# Editing a minibinder against an archaeal DUF371 protein

A lone phenylalanine sits in a loop of this binding site, which is otherwise largely polar and rich in charged side chains. The target is a DUF371 domain-containing protein from a Candidatus Woesearchaeota archaeon, and the binder is a 74-residue helical miniprotein.

Target sequence: MRFSFNCYGHENVLSRHRNTIEFTKDKELSKDGDCIIGVNADFDSRKLIAFVDNVERIKIVMKVEDLTEEFFAQINKDFNDSHEIVFRITEFKSFRTLGIKATKAAKDIDKELVEKMKNPDAKMNVIFEAVE

Starting binder: LTERQLFQLREPFRNYENAMEDRSEAIKRFQDAMRTGALALNPDSYVRRFIRRMRAAEEGMQKQIARMAEVLAQ

Modelled complex:
Amino acid sequence: MRFSFNCYGHENVLSRHRNTIEFTKDKELSKDGDCIIGVNADFDSRKLIAFVDNVERIKIVMKVEDLTEEFFAQINKDFNDSHEIVFRITEFKSFRTLGIKATKAAKDIDKELVEKMKNPDAKMNVIFEAVE
Amino acid sequence: LTERQLFQLREPFRNYENAMEDRSEAIKRFQDAMRTGALALNPDSYVRRFIRRMRAAEEGMQKQIARMAEVLAQ
Repeated sequence: MRFSFNCYGHENVLSRHRNTIEFTKDKELSKDGDCIIGVNADFDSRKLIAFVDNVERIKIVMKVEDLTEEFFAQINKDFNDSHEIVFRITEFKSFRTLGIKATKAAKDIDKELVEKMKNPDAKMNVIFEAVE
Repeated sequence: LTERQLFQLREPFRNYENAMEDRSEAIKRFQDAMRTGALALNPDSYVRRFIRRMRAAEEGMQKQIARMAEVLAQ
């Protein structure tokens, strides 16, 4: 099972947060949002919730041009949010948290990929693949 | 509240929740150090780290509460 969407860069992308990495449908991003790697995300919230109901672990693949990054996470079955996708390396969770025990946080993302995401025109394809 | 104000609250609430995660992790790491005996071996290091992380998380939470209050005052 697979779910995918696109998101875009923003000049204020820092991707420095040590516990969390996020994608947001919001168009605006300040430098306080140091967990955000992509804005203007185009995921369908109903399809995302349906996908989450059917899986326990996922591989997250992030593609920008020729760069690829990946990590793994355990699904939070209580996930129910319409604006943001949140992964945490910790076990901390809320309805905003899609995955916990993530193998990477914002600070661990390939620095070349992060630099490309500082360009508002950069497009990132994000793919969730079920892992048993 | 207006639709604009509701939108403006999203970022500070996001940052508040992430600071809560930082606080929760600091507590968990200190408790784990007590449980495993690591604290007894290096008490000064673990206590200083705990205090530093707790102070940073609490400052972060207060900053975001202030931002939400500013949105309300518009």

Every structure here, and every verdict on binding, is computed rather than measured. Each mutant carries edits to the working design, meaning the best binder so far.

## Mutant 1

Q: Do p.Asn15Leu and p.Asn18His favour binding or disfavour it?

A: They are predicted to disfavour it. In the working design, Asn15 rests against target Asp32, and Asn18 hydrogen-bonds to target Glu22 and Arg88. The mutant has no reliable docking. Leucine may be a poor neighbour for an aspartate, but the edits cannot be judged separately.

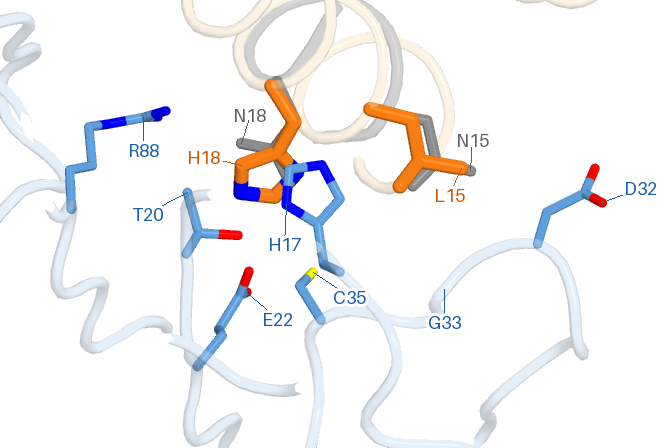
Edits p.Asn18His and p.Asn15Leu near target Glu22, Asp32 and Arg88, with old side chains gray, new ones orange and target residues blue. Here and below, any dashes link polar atoms that lie close in one sampled model; only those that persist from model to model count as bonds in the text.

## Mutant 2

Q: How should a mutant with p.Glu21Leu, p.Ser24Val, p.Gln64Asn and p.Arg67Ala rank against the working design?

A: Below it in predicted binding, with no dependable pose. Binder Glu21 forms a salt bridge with target Arg88 and hydrogen-bonds to target Thr20 and Thr90, none of which a leucine side chain can do. Binder Arg67 also gives up its pairing with target Asp32, while Ser24 and Gln64 only graze the target.

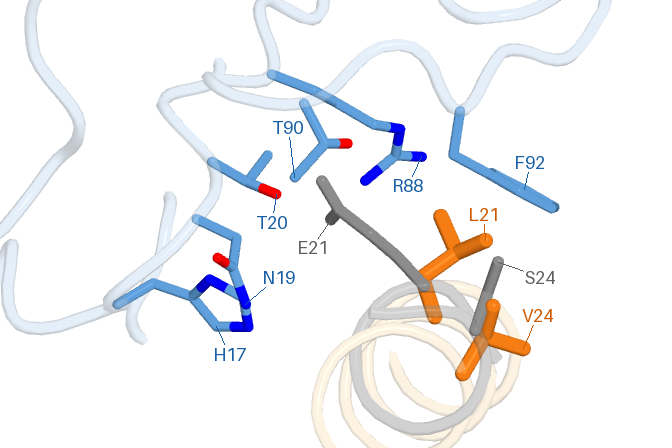
Edits p.Glu21Leu and p.Ser24Val near target Thr20, Arg88, Thr90 and Phe92.

## Mutant 3

Q: Do p.Arg14His and p.Asp22Asn raise binding?

A: They don't; predicted binding falls sharply, and the docking is uncertain. Binder Arg14, on the first helix, forms salt bridges with target Glu22, Asp26 and Glu84. A shorter, mostly neutral histidine probably cannot serve this acidic cluster. Asparagine could in principle keep binder Asp22's hydrogen bond to target Asn19.

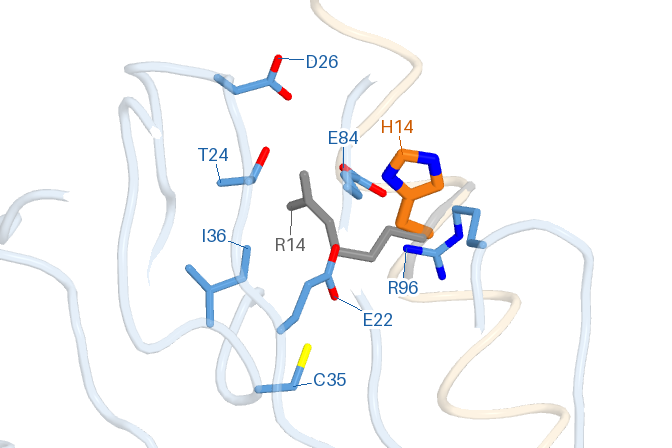
Edit p.Arg14His near target Glu22, Asp26 and Glu84.

## Mutant 4

Q: Is binding favoured or disfavoured by p.Glu11Arg and p.Asn18Arg?

A: Disfavoured, the prediction says, and no clear pose emerges. The edits replace Glu11, which hydrogen-bonds to target Ser30, and Asn18, which bonds to target Glu22 and Arg88. Arginine is a poor hydrogen-bond acceptor, and at position 18 it may also repel target Arg88.

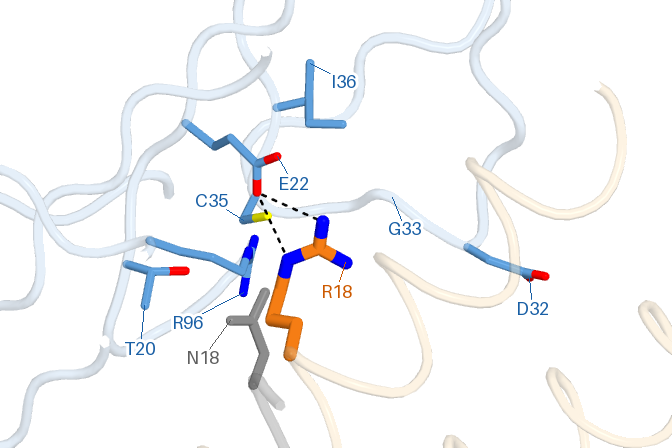
Edit p.Asn18Arg near target Thr20, Glu22 and Arg96.

## Mutant 5

Q: Where do p.Glu17Asp and p.Lys63Glu place the mutant relative to the working design?

A: About level in predicted binding, so they are not kept. Binder Asp17 retains the salt bridges to target Arg88 and Arg96 and the hydrogen bond to target Ser94, though it no longer touches target Phe92. Charge seems to matter more than length here. On the second helix, position 63 loses its salt bridge to target Asp32 at no evident net cost.

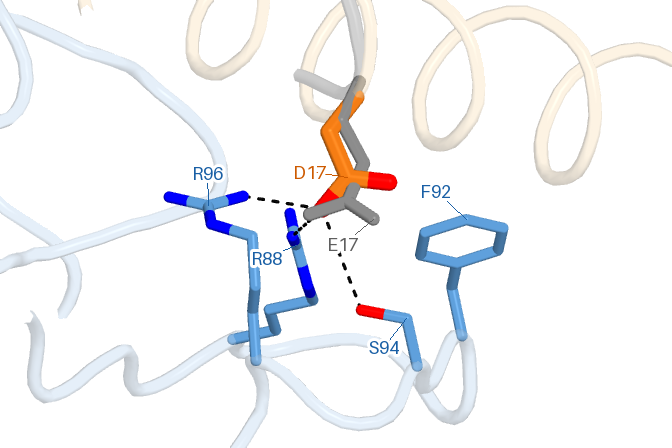
Edit p.Glu17Asp with target Arg88, Phe92, Ser94 and Arg96.

## Mutant 6

Q: Can p.Asn18His and p.Arg53Gln raise binding?

A: They can, by a large predicted margin, and this mutant becomes the working design. Binder position 18 trades hydrogen bonds to target Glu22 and Arg88 for ones to target His17 and Thr20, and its ring lies against target His17 and Cys35. Replacing Arg53 removes a positive charge near target Arg18, which now pairs with binder Asp22.

Closer fit and reduced repulsion may both contribute. The same histidine appears in mutant 1, so its value depends on, or is outweighed by, the accompanying edit.

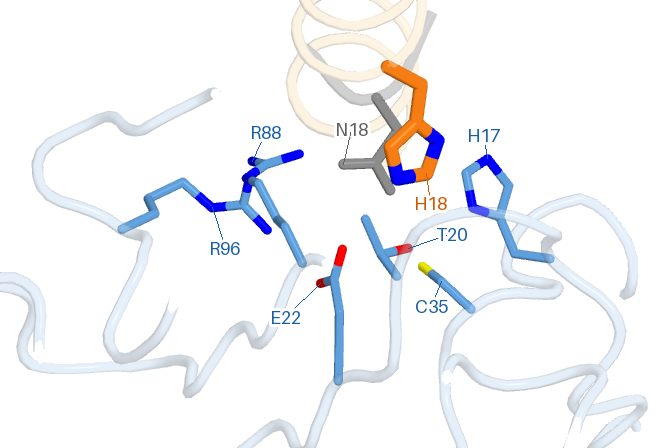
Edit p.Asn18His with target His17, Thr20, Glu22, Cys35 and Arg88.

## Mutant 7

Q: Do p.Glu11Lys and p.Arg14Asn work for binding or against it?

A: Strongly against it in the prediction, which finds no trustworthy pose. Asparagine lacks the charge and reach that let Arg14 engage the target's acidic cluster. Lysine at 11 might ease repulsion from target Asp32, but it displaces the glutamate that bonds to target Ser30 and the Gly33 backbone.

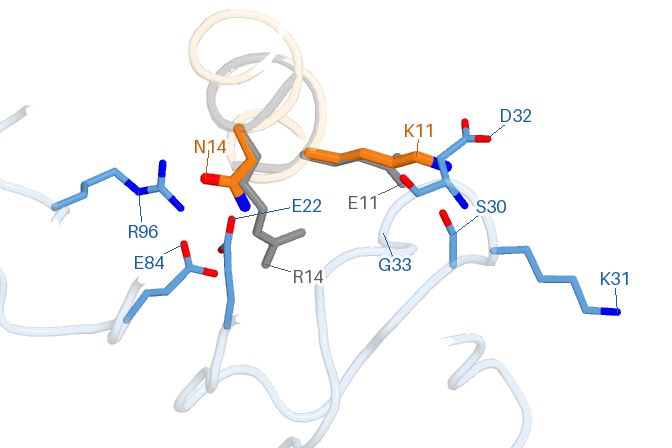
Edits p.Arg14Asn and p.Glu11Lys, laid onto the working design's pose, near target Glu22, Ser30, Asp32 and Glu84.

## Mutant 8

Q: How does a mutant with p.Glu21Ser and p.Glu25Thr compare with the working design?

A: It ranks far below in predicted binding, and its placement is unresolved. Both glutamates touch target Thr90, and Glu21 also pairs with target Arg88 and lies against target Asn19 and Phe92. Short hydroxyl side chains remain polar but probably lack the necessary charge and reach.

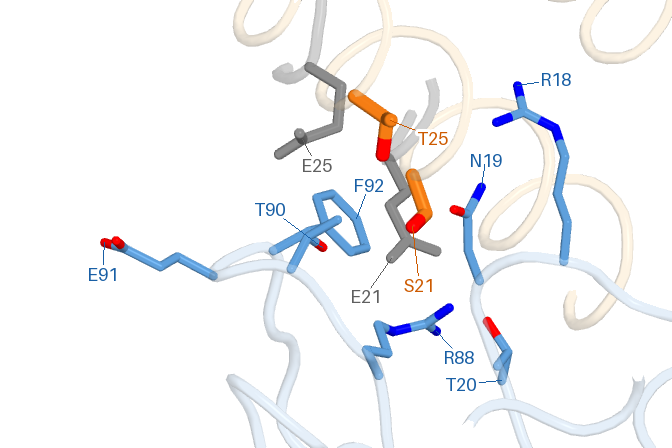
Edits p.Glu21Ser and p.Glu25Thr near target Asn19, Arg88, Thr90 and Phe92.

## Mutant 9

Q: Is binding raised by p.Arg14Leu and p.Asn15Trp?

A: No; it is predicted to drop steeply, without a credible docking. Leucine might mimic Arg14's contact with target Ile36, but it leaves the target's acids without a charged partner. Tryptophan adds bulk where Asn15 only brushes target Asp32.

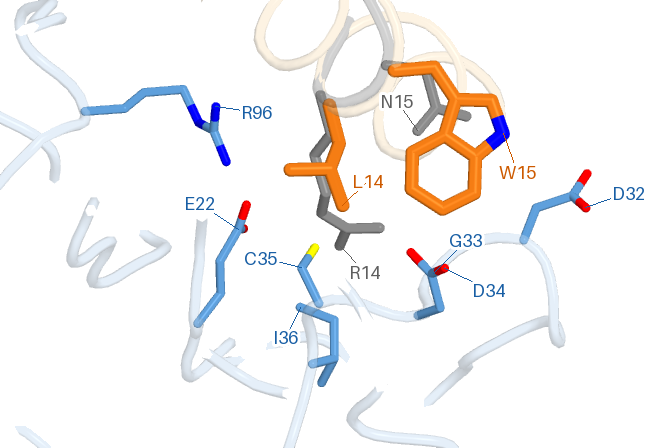
Edits p.Arg14Leu and p.Asn15Trp, laid onto the working design's pose, near target Glu22, Asp32 and Ile36.

## Mutant 10

Q: Do p.Arg14His and p.Glu21Asp favour binding or disfavour it?

A: They strongly disfavour predicted binding, and the binder shifts on the target. His14 merely touches target Glu84, with the arginine's salt bridges gone. Asp21 leaves target Arg88 and Thr90 for target Ser94 and Arg96. Keeping the charge at 21 does not preserve the arrangement, although either edit could drive the shift.

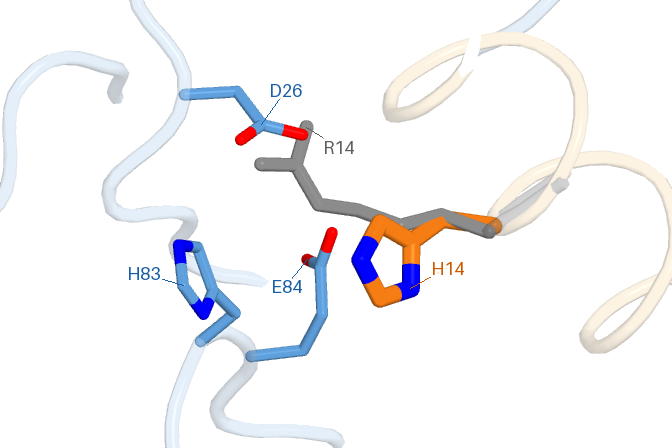
Edit p.Arg14His, with the old binder laid onto the new pose, near target Asp26, His83 and Glu84.

## Mutant 11

Q: How should the p.Arg10Lys and p.Arg14Ile mutant be ranked?

A: Far below the working design in predicted binding, with no settled pose. Binder Arg10 pairs with target Asp26 and hydrogen-bonds to target His83, and lysine at least keeps its charge. Isoleucine removes the charge at 14, making it the likelier cause given the earlier replacements there.

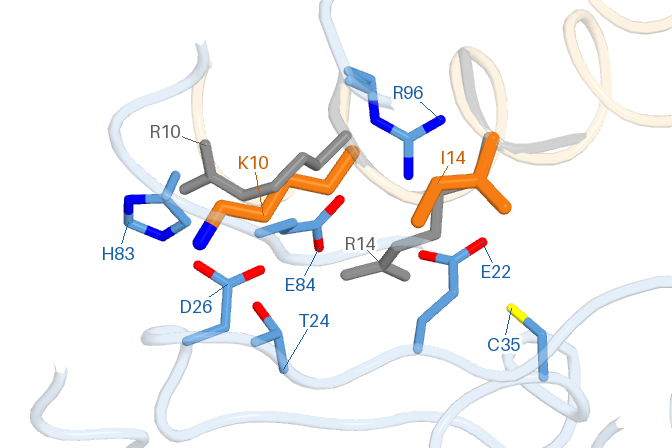
Edits p.Arg14Ile and p.Arg10Lys, laid onto the working design's pose, near target Glu22, Asp26, His83 and Glu84.

## Mutant 12

Q: Do p.Phe7Leu and p.Met20Phe raise binding?

A: They don't; they lower predicted binding and move the pose. Binder Phe7 lies against target Asp26 and Glu28, and Met20 against target Phe92, but neither replacement holds a lasting contact. Both positions stay hydrophobic, which suggests that shape matters at one or both.

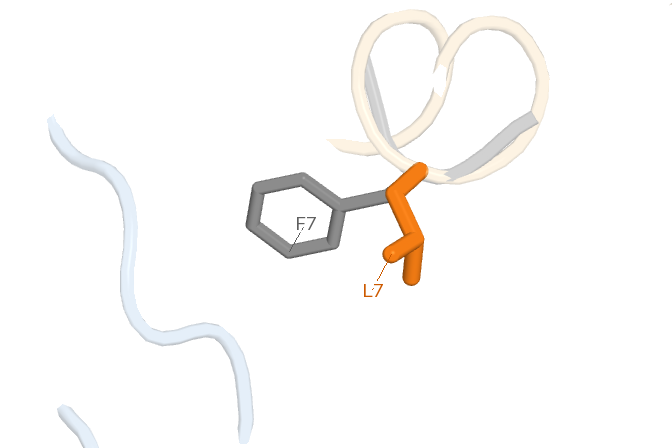
Edit p.Phe7Leu, with the old binder laid onto the new pose and no target residue close enough to draw.

## Mutant 13

Q: Taken together, do p.Arg10Lys, p.Glu11Arg, p.Glu21Ile and p.Arg67His help binding or hinder it?

A: They are predicted to hinder it greatly, leaving the docking in doubt. The original residues engage target Asp26, Ser30, Arg88 and Asp32, respectively. Isoleucine cannot replace Glu21's salt bridge, but with so many polar contacts disturbed, no single edit can be blamed.

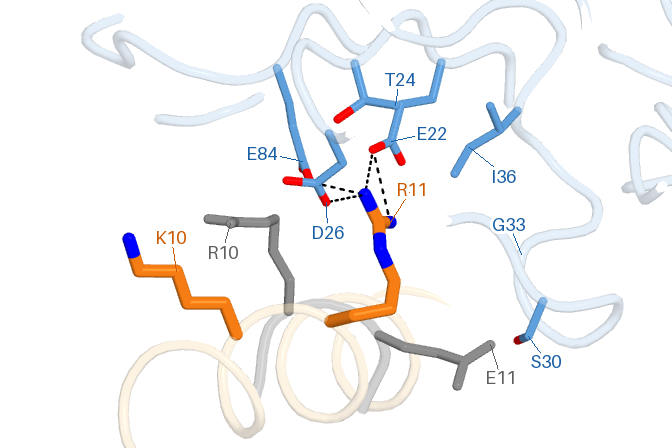
Edits p.Glu11Arg and p.Arg10Lys near target Asp26, Ser30 and Gly33.

## Mutant 14

Q: Where does a mutant with p.Phe13Tyr and p.Arg49Glu rank?

A: Above the working design in predicted binding, so it takes over that role. Binder Tyr13 lies against target Arg96 just as phenylalanine does, and position 49 has no stable target contact either way. Elsewhere, binder Phe7 reaches target Leu29, and Glu11 trades contacts with target Asp32 and Gly33 for closer ones with Ser30. These small changes do not clearly explain the gain.

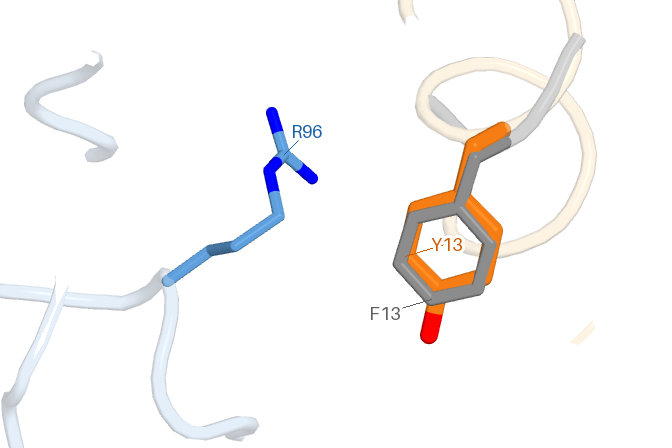
Edit p.Phe13Tyr beside target Arg96.

## Mutant 15

Q: Do p.Phe7Tyr, p.Pro12Ala, p.Ala56Glu and p.Gln64Tyr raise binding?

A: They do, according to the prediction, and all are carried forward. Binder Tyr7 stays against target Asp26 and Glu28, loses Leu29, and gains a hydrogen bond to the target's Ser30 backbone, which binder Glu11 releases. Binder Arg14 also nestles against target Glu22, Cys35 and Arg96.

The other edited positions make no persistent target contact, though removing a proline may steady the first helix. Credit belongs to the set.

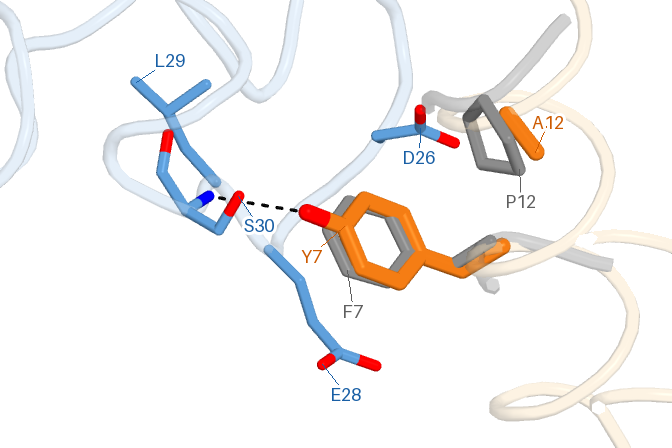
Edits p.Phe7Tyr and p.Pro12Ala, shown with target Asp26, Glu28, Leu29 and Ser30.

## Mutant 16

Q: Is binding favoured or disfavoured by p.Glu17Ala and p.Glu21Arg?

A: Heavily disfavoured in the prediction, with no convincing pose. Both glutamates pair with target Arg88, and Glu17 also with target Arg96. Removing one negative charge and reversing the other probably turns attraction into repulsion.

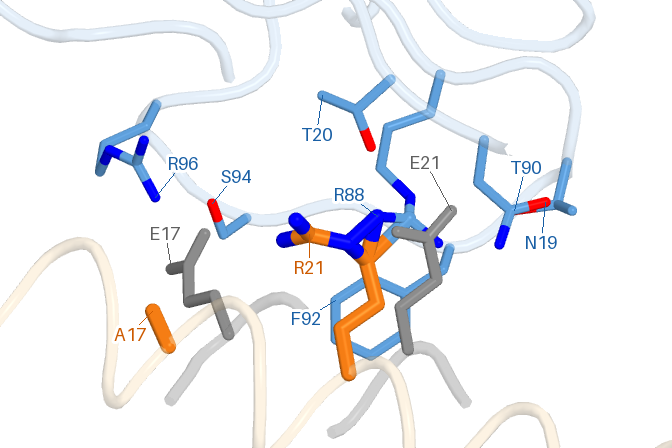
Edits p.Glu21Arg and p.Glu17Ala near target Arg88, Thr90, Ser94 and Arg96.

## Mutant 17

Q: How do p.Asn15Gln and p.Glu21Lys leave the mutant ranked against the working design?

A: Far below it in predicted binding. Binder Gln15 gains a hydrogen bond to the target's Asp32 backbone. Lys21 bonds to target Asn19 and still touches Phe92, but loses the salt bridge to target Arg88 and the hydrogen bond to Thr90. The new bonds apparently cannot offset the charge reversal.

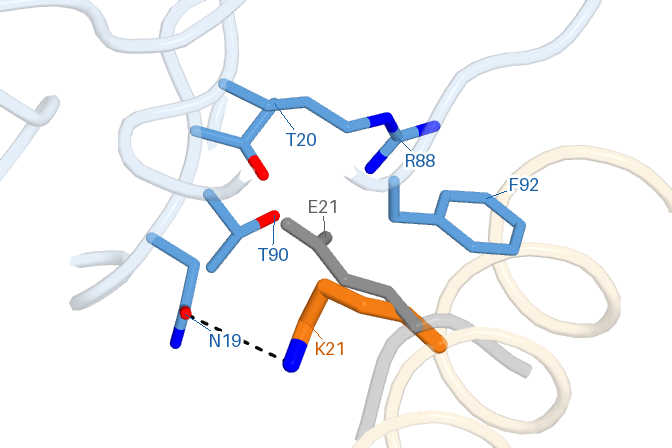
Edit p.Glu21Lys near target Asn19, Arg88, Thr90 and Phe92.

## The resulting design

The best design overall is mutant 15, which also carries the edits of mutants 6 and 14. Its predicted binding is far better than the starting binder's, and its interface is modelled with confidence.

Final binder: LTERQLYQLREAYRNYEHAMEDRSEAIKRFQDAMRTGALALNPDSYVREFIRQMREAEEGMQKYIARMAEVLAQ

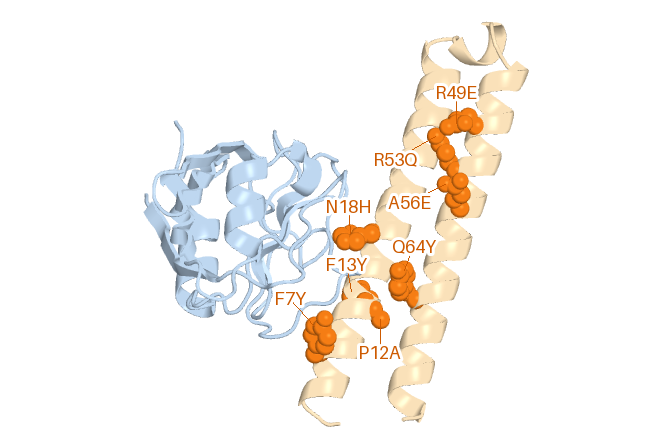
The whole final complex, with the target pale blue, the binder pale orange and side chains that differ from the start as orange spheres.

## What this target wants

The predictions favour a first helix whose charges complement the site. Binder Arg14 meets target Glu22, Asp26 and Glu84, with binder Arg10 alongside at Asp26. Binder Glu17 and Glu21 face the target's basic patch, both pairing with Arg88 and Glu17 also with Arg96. Aspartate seems tolerated at 17, whereas every mutant replacing Arg14 or Glu21 fares worse, though always with other edits present.

Around this core, the favoured binder has Glu11 at target Ser30, His18 against target His17 and Cys35, Asp22 at target Arg18, and Met20 on target Phe92. It also has tyrosines at 7 and 13 and a neutral residue at 53, although none of these choices is tested alone.

The predictions argue against removing the charge at binder position 14, shortening, neutralising or reversing Glu21, and putting a basic residue at 11. Hydrophobic side chains appear to be poor substitutes for the salt bridges on this polar surface.